Shaping a nanobody against a YCII-related protein

The target is a YCII-related domain-containing protein from Actinomycetota, possibly one domain of a longer chain.

Target sequence: MKYAMLIYGDDSQWVDLPGEEKVKLRAEEMPRWVALFEELQKADPDVSGHELDGRTTAKVVRVRDGERIVTDGPFAETKEVVGGVFLADLPDLDEAIRLASQIPVAEMGSIEIRPVVQ

The binder is a nanobody with this starting sequence: EVQLLESGGGLVQPGGSLRLSCAASGRSFDSIIMAWFRQAPGKERELVSEINYLGRTNYADSVKGRFTISRDNSKNTLYLQMNSLKPEDTAVYYCNAAVLQRELFGVYWGQGTLVTVSS

Predicted structure:
């Protein structure tokens, strides 16, 4: 079954870190990313996903009474904002939860898992 | 956005060799894993070989000893040296990269390059 994994995090902490600290954190996380991708590719060679740019690049579009309204930033003021989306065909929800728990961001943020309508 | 462009495919006789290249371009990123996949007509896409950011490699059993994956981080280029080619190696070969950008990754695919092994 195909699942969407919506990754939420507080990007303000990453933006504020000194460059040396970012390099160290990335080096510590990289083996975890390798292990995760090896499992994802084995389960779904067509796994897709992308990181989204920071919340300040967001636009919200609404149409009200036939008028287009465009505003800056995310629709809701929240600590965590969506920062990425992955799509993978996985055996079941338990496997999706297990793999999502290995995403480093899950320790500081949240991963919302939803089946794709099929 | 990251773009991957394969080159080096073509027609070759059985027993011959080809070297595939994949040039990665775009914004600054750190590759987590780069890989070659292939898809023969009517078959599912399959992993051929991969190389992680430390240079550790993995190969499909069907290509071990004949194919060598490598990369040049200074040029953001992935290579596949294919020796002792067989008709069953005929496929479109795809470059694939999982890259870490800011805090999360992206998965990118090239458009593919055709390899035909035929007399």
């Amino acid at each position: 079954m195909k699942y969407a994994m919506l990754i939420y995090g507080d990007d303000s902490q990453w933006v504020d870190l000194p460059g040396e600290e970012k390099v160290k954190l990335r080096a510590e996380e990289m083996p975890r990313w390798v292990a995760l991708f090896e499992e994802l590719q084995k389960a779904d060679p067509d796994v897709s996903g992308h990181e989204l740019d920071g919340r300040t690049t967001a636009k919200v579009v609404r149409v009200r009474d036939g008028e287009r309204i465009v505003t800056d930033g995310p629709f809701a003021e929240t600590k965590e904002v969506v920062g990425g989306v992955f799509l993978a065909d996985l055996p079941d929800l338990d496997e999706a939860i297990r793999l999502a728990s290995q995403i480093p961001v899950a320790e500081m943020g949240s991963i919302e898992i939803r089946p794709v309508v099929q | 956005e990251v773009q991957l462009l394969e080159s080096g495919g073509g027609l070759v006789q059985p027993g011959g060799s080809l070297r595939l290249s994949c040039a990665a371009s775009g914004r600054s990123f750190d590759s987590i894993i780069m890989a070659w996949f292939r898809q023969a007509p009517g078959k599912e896409r399959e992993l051929v070989s991969e190389i992680n950011y430390l240079g550790r490699t993995n190969y499909a059993d069907s290509v071990k000893g004949r194919f060598t994956i490598s990369r040049d981080n200074s040029k953001n280029t992935l290579y596949l040296q294919m020796n002792s080619l067989k008709p069953e190696d005929t496929a479109v070969y795809y470059c694939n990269a999982a890259v870490l950008q800011r805090e999360l990754f992206g998965v990118y695919w090239g458009q593919g390059t055709l390899v035909t092994v035929s007399s």

The site spans a helical face of the target, including M30, W33, V34, F37 and E38, and neighboring strands that carry I7, S48 to E51, and F86. Numbering runs sequentially along each chain, without an antibody scheme. All structures here are computed, so every effect on binding is a prediction, not a measurement. Each round makes swaps in the binder and compares the result with the parent sequence, the best design so far.

Problem: Does Q to G at position 101 make a better binder?

Solution: Yes, it is predicted to bind better, and it becomes the parent sequence. Both residues in this CDR3 position hydrogen-bond to target R26 through the backbone. Binder L104 gains target G84 and V85, although binder R102 loses its bonds to target R26 and D53. Glycine's flexibility may let the loop settle differently.

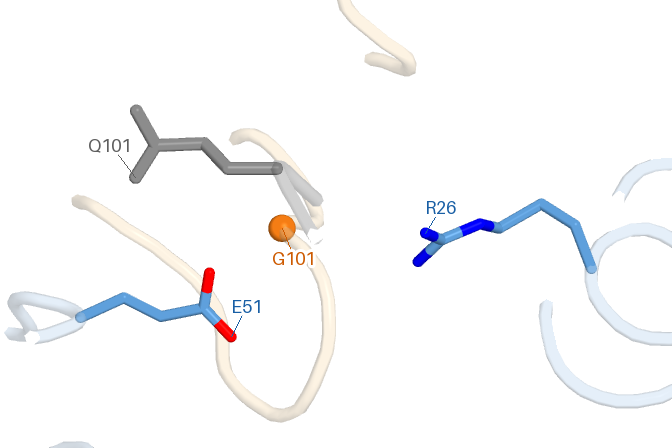
Q to G at position 101 near target R26 and E51, with the old side chain gray, the new one orange and target residues blue. The close-ups each come from a single predicted structure, whose polar contacts are dashed; the text goes by what most predictions agree on, which may be fewer bonds.

Problem: Which way does binding move with D to I at position 30, I to Y at 33, E to F at 103 and L to F at 104?

Solution: Predicted binding stays about level, and the parent sequence stands. Binder F103 reaches target G9 to D11, G83 and V105, and binder Y33 keeps target F37. However, the salt bridge to target R26 goes, as do the backbone bonds from positions 103 and 104 to target E51. Added surface may offset lost polar contacts.

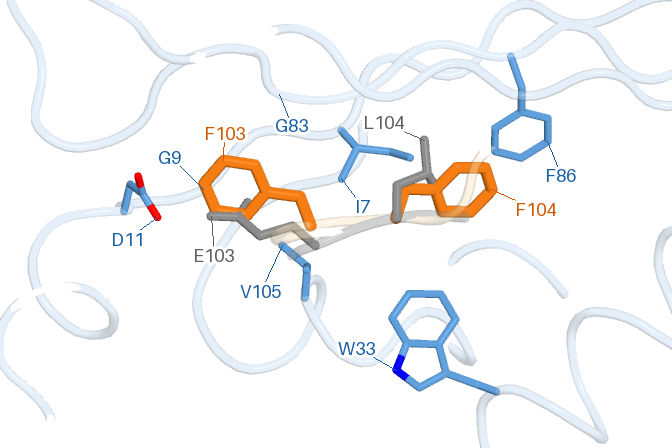
L to F at 104 and E to F at 103, with target I7, D11, W33 and F86.

Problem: Would a variant with I to L at position 32, I to W at 33, Y to F at 53 and G to E at 101 beat the parent sequence?

Solution: Probably not; it is predicted to fall far short, with no reliable placement on the target. In the parent, binder I32, I33 and Y53 cover the target helix from M30 to E38. Reshaping them together may spoil that fit, but no swap is isolated.

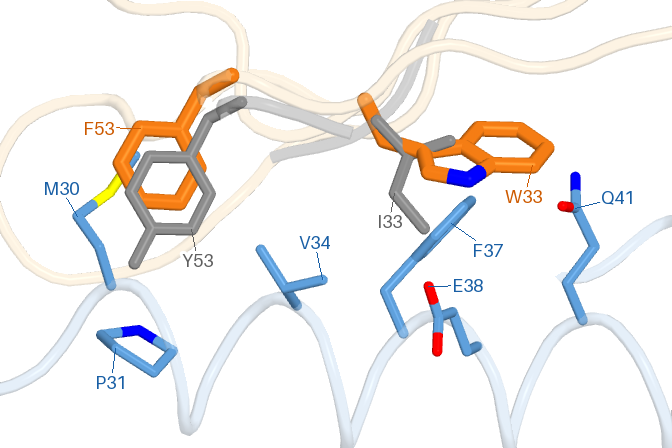
Y to F at 53 and I to W at 33, with target M30, V34, F37 and E38.

Problem: Is I to P at position 33 a gain, a loss or neutral?

Solution: A large predicted loss, leaving the binding position uncertain. This CDR1 isoleucine rests against target F37 and E38. Proline has less reach and restricts the backbone, either of which could disturb that contact.

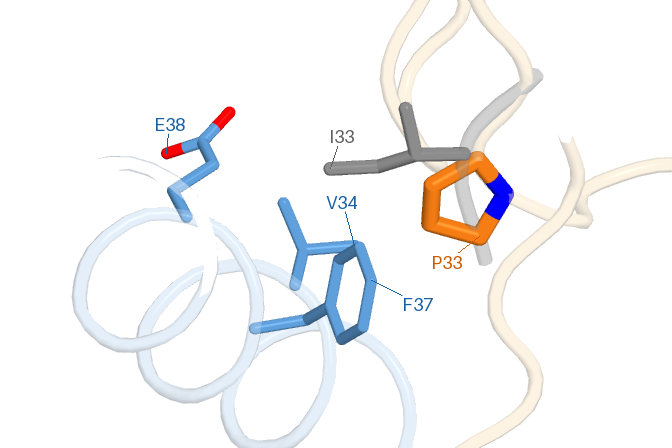
I to P at 33, overlaid on the parent's pose, with target V34, F37 and E38.

Problem: Are A to G at position 98, R to S at 102, F to Y at 105 and V to L at 107 tolerated together?

Solution: No, predicted affinity drops sharply and no dependable complex emerges. Binder A98, F105 and V107 all touch target F37 in the parent. Tyrosine would add a hydroxyl to largely nonpolar surroundings, though any of the swaps could be responsible.

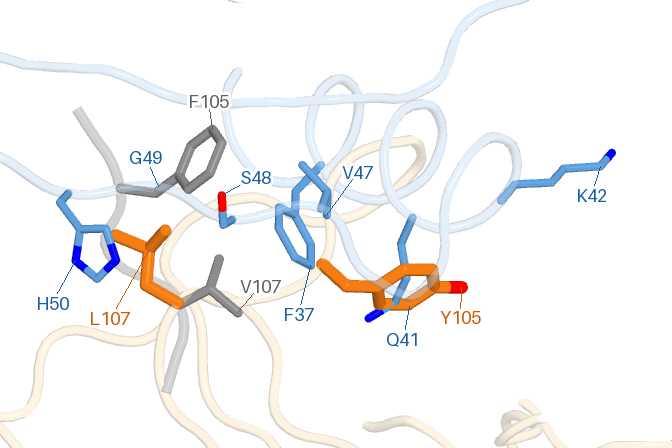
F to Y at 105 and V to L at 107, overlaid on the parent's pose, with target F37, S48 and G49.

Problem: Does L to I at position 104 improve on the parent sequence?

Solution: No, it is a poorer binder in the prediction. Isoleucine keeps target I7, G84 and F86 but loses W33, V85 and the backbone bond to E51. Branching closer to the backbone may fit less well in this version of the loop.

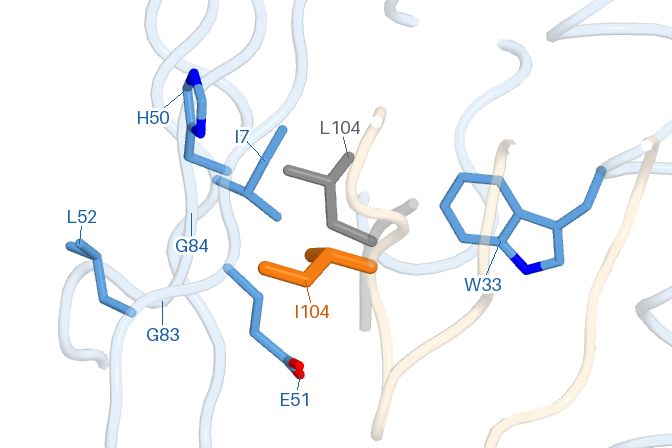
L to I at 104, with target I7, W33, E51 and G84.

Problem: In what direction does L to F at position 100 move binding?

Solution: Steeply downward in the prediction, with no trustworthy pose. Binder L100 nestles among target R26, M30 and W33. A rigid ring is also nonpolar, but is probably the wrong size or shape for that space.

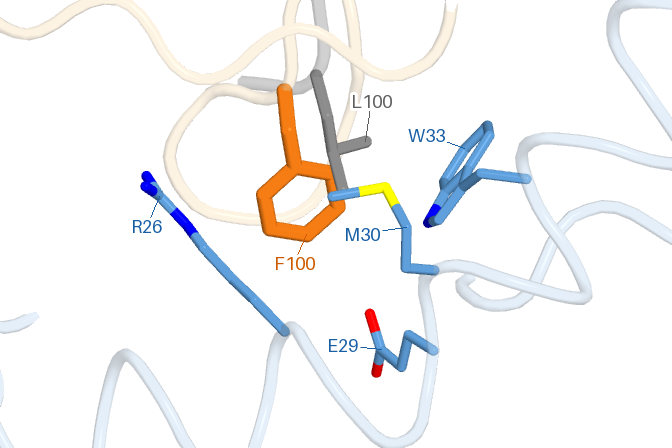
L to F at 100, with target R26, M30 and W33.

Problem: If built, would E to F at position 50, L to A at 100, E to D at 103 and F to L at 105 outdo the parent sequence?

Solution: Probably not; predicted binding is far weaker and the placement unresolved. Removing binder E50 should relieve a like-charge approach to target E38. Shrinking binder L100 and F105, both against target W33, plausibly costs much more.

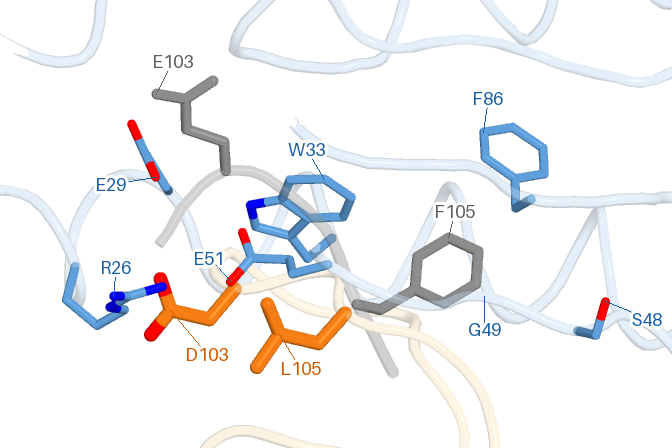
F to L at 105 and E to D at 103, overlaid on the parent's pose, with target W33, E51 and F86.

Problem: Does F to V at position 105 count as gain, loss or neutral?

Solution: A large predicted loss. The binder's phenylalanine touches target W33, F37, L40, G49 and F86, whereas valine retains only W33. The binder shifts, and its D30 loses the salt bridge to target R26. The ring appears to anchor the interface in a space valine cannot fill.

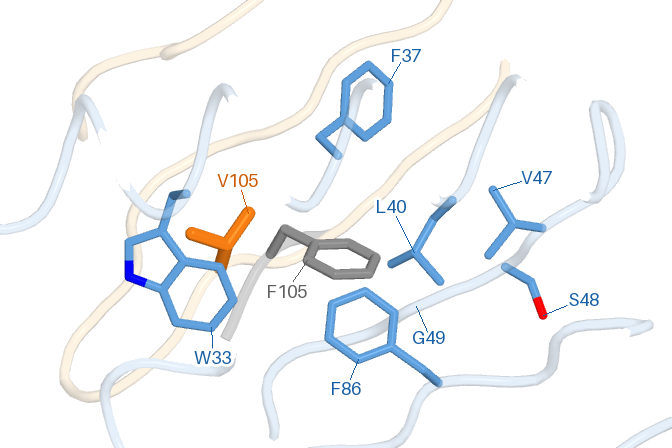
F to V at 105, with target W33, F37, L40 and F86.

Problem: Can the binder take S to L at position 31 and L to E at 100 without losing affinity?

Solution: No, modeled affinity falls greatly, and no convincing pose is found. Binder S31 only grazes target M30. The likelier cause is a charge replacing L100 beside target M30 and W33, even with target R26 nearby.

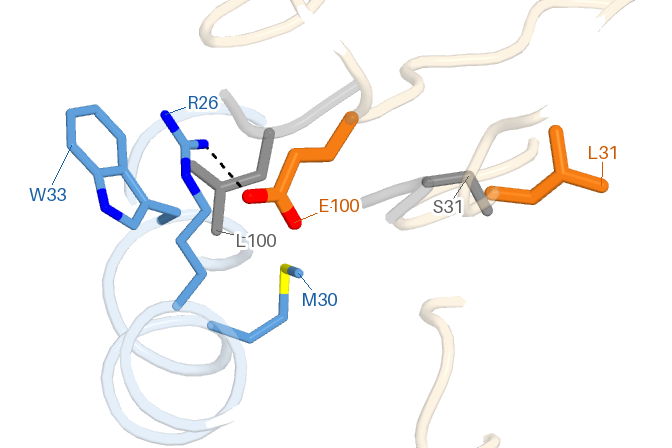
L to E at 100 and S to L at 31, with target R26, M30 and W33.

Problem: Is the binder better with G to H at position 101 and R to A at 102?

Solution: No, it is predicted to be much poorer. Binder H101 hydrogen-bonds to target E51, but positions 102 and 103 lose their backbone bonds to that residue. Binder L100 also leaves target M30, and L104 leaves target I7. The new bond seems not to repay the rearranged loop.

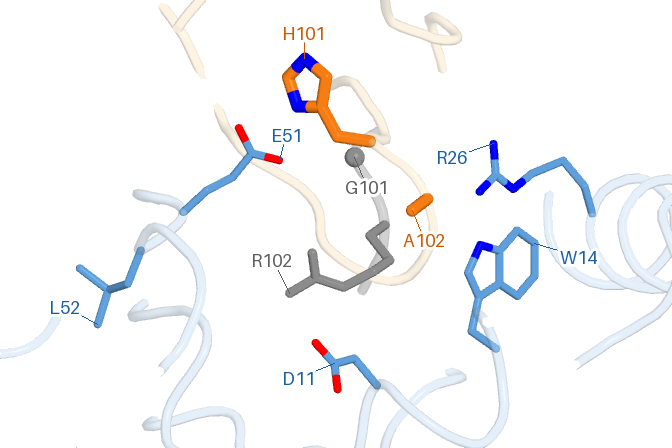
R to A at 102 and G to H at 101, with target W14, R26 and E51.

Problem: Where does binding go with I to T at position 32, I to L at 33, N to V at 52 and N to Y at 96?

Solution: Far downward, by prediction, without a credible docking position. Both binder asparagines are marginal contacts in the parent, while the isoleucines lie along target W33, V34, F37 and E38. Altering that nonpolar pair may matter most, though bulky tyrosine could also interfere.

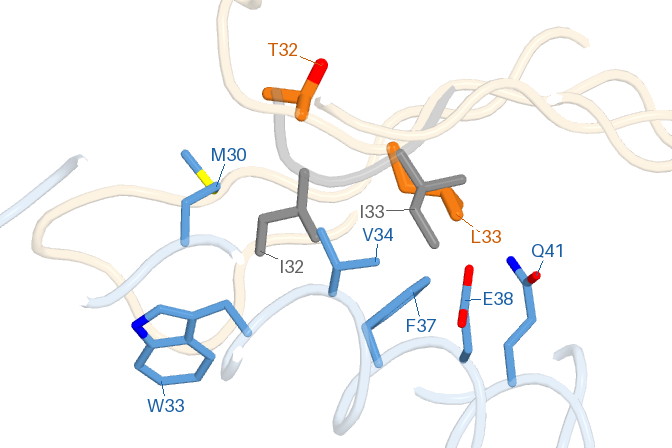
I to L at 33 and I to T at 32, overlaid on the parent's pose, with target W33, V34 and F37.

Problem: Would Y to M at position 53 with A to G at 98 beat the parent sequence?

Solution: Probably not; it is expected to trail badly, and its pose is undetermined. The binder gives up a CDR2 ring against target M30 and V34 and a methyl group against target F37. Either loss could loosen its hold on the helix.

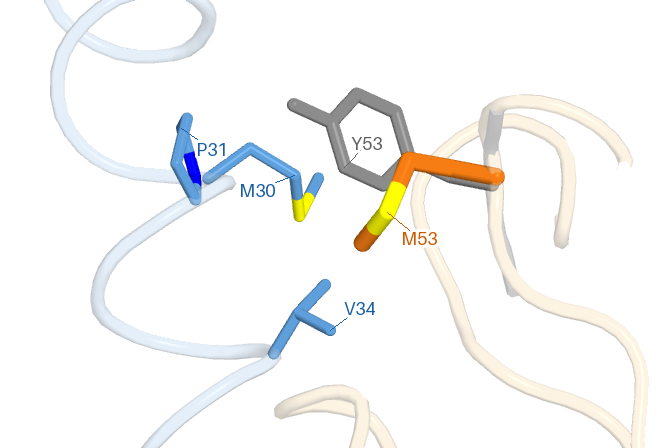
Y to M at 53, overlaid on the parent's pose, with target M30, P31 and V34.

Problem: Taken together, are I to V at position 33, N to D at 52, L to I at 104 and V to E at 107 a gain, a loss or neutral?

Solution: A large predicted loss, with no firm placement. Binder D52 would bring negative charge near target E38, and binder E107 would put a charge against target F37. Both look unfavorable, but neither is tested alone.

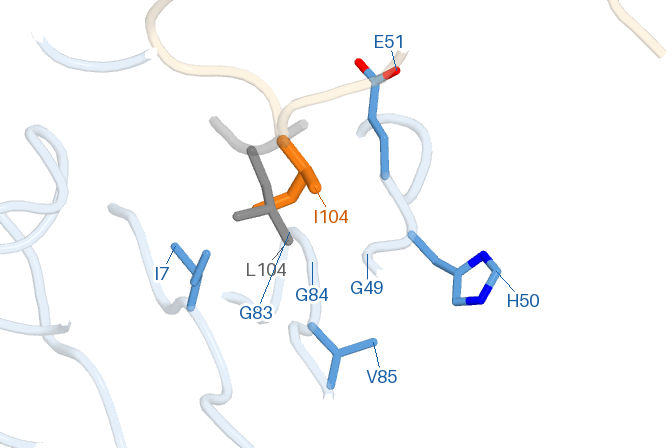
L to I at 104, with target I7, E51, G83 and G84.

Problem: Does affinity survive Y to F at position 53, N to T at 96, L to E at 100 and F to Q at 105?

Solution: No, predicted affinity falls steeply and the complex is poorly defined. Binder L100 and F105, both nonpolar partners of target W33, turn polar. Their sensitivity to single swaps makes them the likely cause.

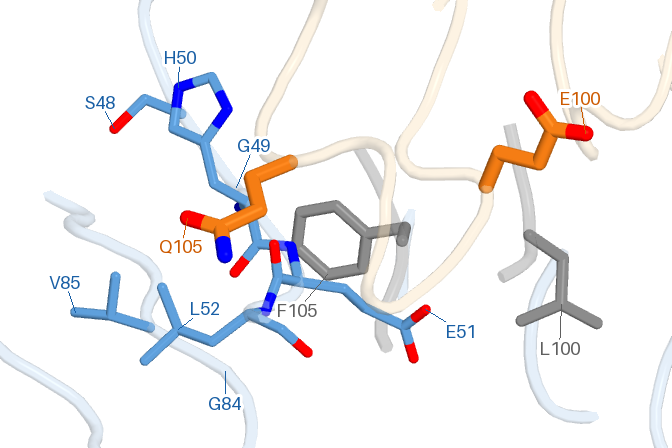
F to Q at 105 and L to E at 100, overlaid on the parent's pose, with target S48 to L52.

Problem: Do D to S at position 30, E to R at 103, L to I at 104 and G to S at 106 make a better binder?

Solution: Yes, predicted binding improves, and this becomes the parent sequence. Binder R103 lies against target W14 and L25 and forms a salt bridge with target E29, while binder S106 hydrogen-bonds to the backbone of target E51. These additions may outweigh the salt bridge lost at position 30. Binder I104, unfavorable alone, here keeps target W33 and the backbone bond to E51, suggesting that its fit depends on its neighbors.

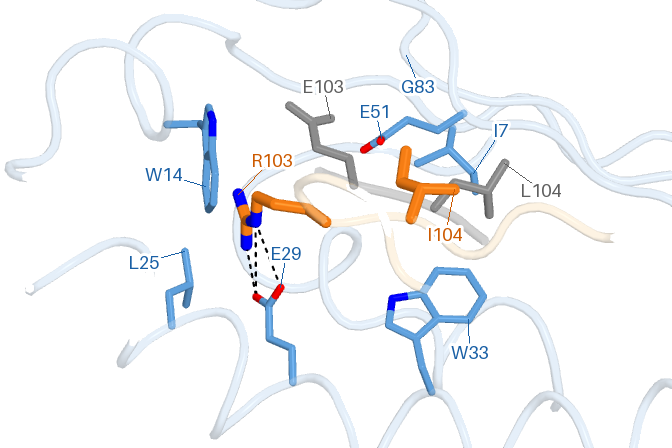
L to I at 104 and E to R at 103, with target I7, W14, E29, W33 and E51.

Problem: Which way do S to V at position 31 and V to T at 107 move binding?

Solution: Upward in the prediction, and both pass into the parent sequence. Position 31 still only brushes target M30. Threonine, shaped like valine, keeps target F37, S48 and the backbone pairing with G49, and adds a hydrogen bond to the G49 backbone. Binder F105 also regains target L40 and G49. The hydroxyl is a plausible contributor, though not isolated.

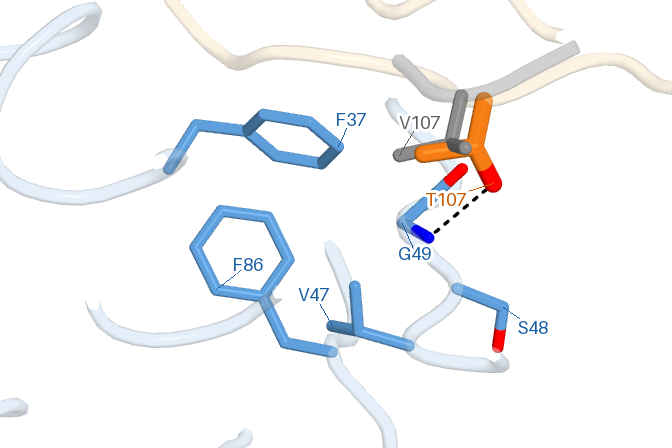
V to T at 107, with target F37, S48 and G49.

Problem: Would S to G at position 30, Y to W at 53, R to G at 56 and T to V at 107 surpass the parent sequence?

Solution: Probably not; it is predicted to fall far behind. The binder loses S30's hydrogen bond to target R26, R56's salt bridge to target E38, and T107's side-chain bond to target G49. Binder W53 trades target V34 for P31. The polar losses probably add up.

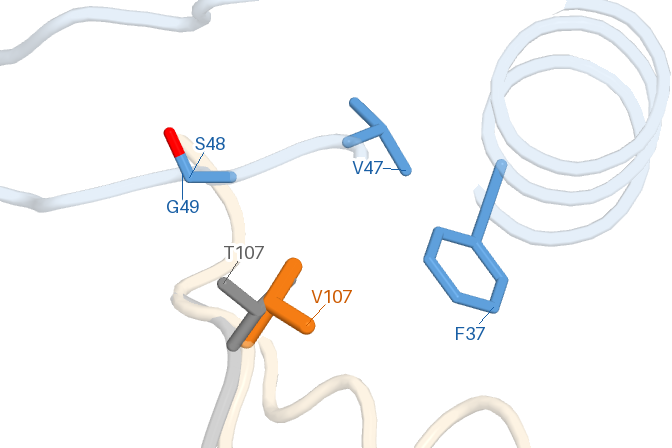
T to V at 107, with target F37, S48 and G49.

Problem: Is N to I at position 96 with R to I at 103 a gain, a loss or neutral?

Solution: A predicted loss, so the parent sequence stands. Binder I103 keeps target W14 and the backbone bond to E51, and adds G83 and V105. But position 96 loses its hydrogen bond to target Q41, and binder R102 its backbone bond to target R26. The added nonpolar contact apparently does not compensate.

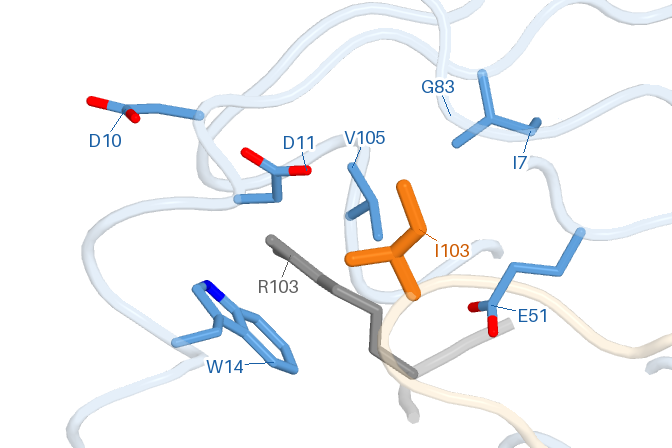
R to I at 103, with target W14, E51, G83 and V105.

The best design is the one made with S to V at position 31 and V to T at 107, and it also carries S30, G101, R103, I104 and S106. It is predicted to bind far better than the start, with a confidently modeled interface.

Final sequence: EVQLLESGGGLVQPGGSLRLSCAASGRSFSVIIMAWFRQAPGKERELVSEINYLGRTNYADSVKGRFTISRDNSKNTLYLQMNSLKPEDTAVYYCNAAVLGRRIFSTYWGQGTLVTVSS

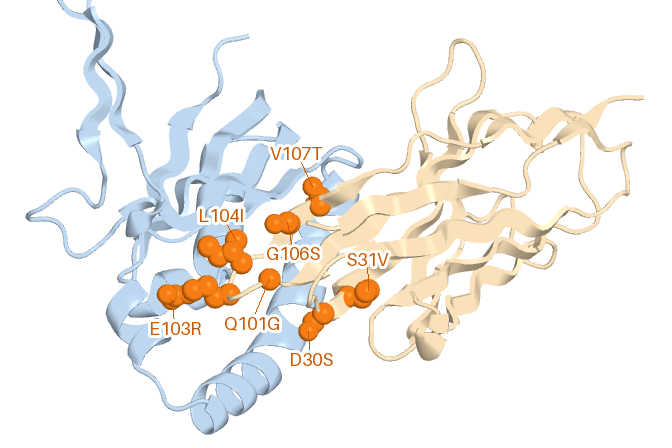
The final complex, with the target pale blue, the binder pale orange and side chains that differ from the start as orange spheres.

The predictions favor a closely fitted nonpolar core: binder F105 among target W33, F37, L40 and F86, binder L100 against target M30 and W33, and binder I104 beside target I7 when its neighbors suit it. Binder I32, I33, Y53 and A98 cover the helix in every design carried forward.

Around that core, they favor glycine at binder position 101, backbone bonds from positions 102 to 104 to target E51, and small hydroxyl side chains at 106 and 107 that bond to the target strand's backbone. Binder S30, R56 and N96 supply polar partners for target R26, E38 and Q41, although their evidence, like that for 106 and 107, comes from combined swaps. The predictions argue against a small residue at 105, an aromatic ring at 100 and proline at 33, and less directly against putting charge in the nonpolar core or giving up hydrogen bonds for extra bulk.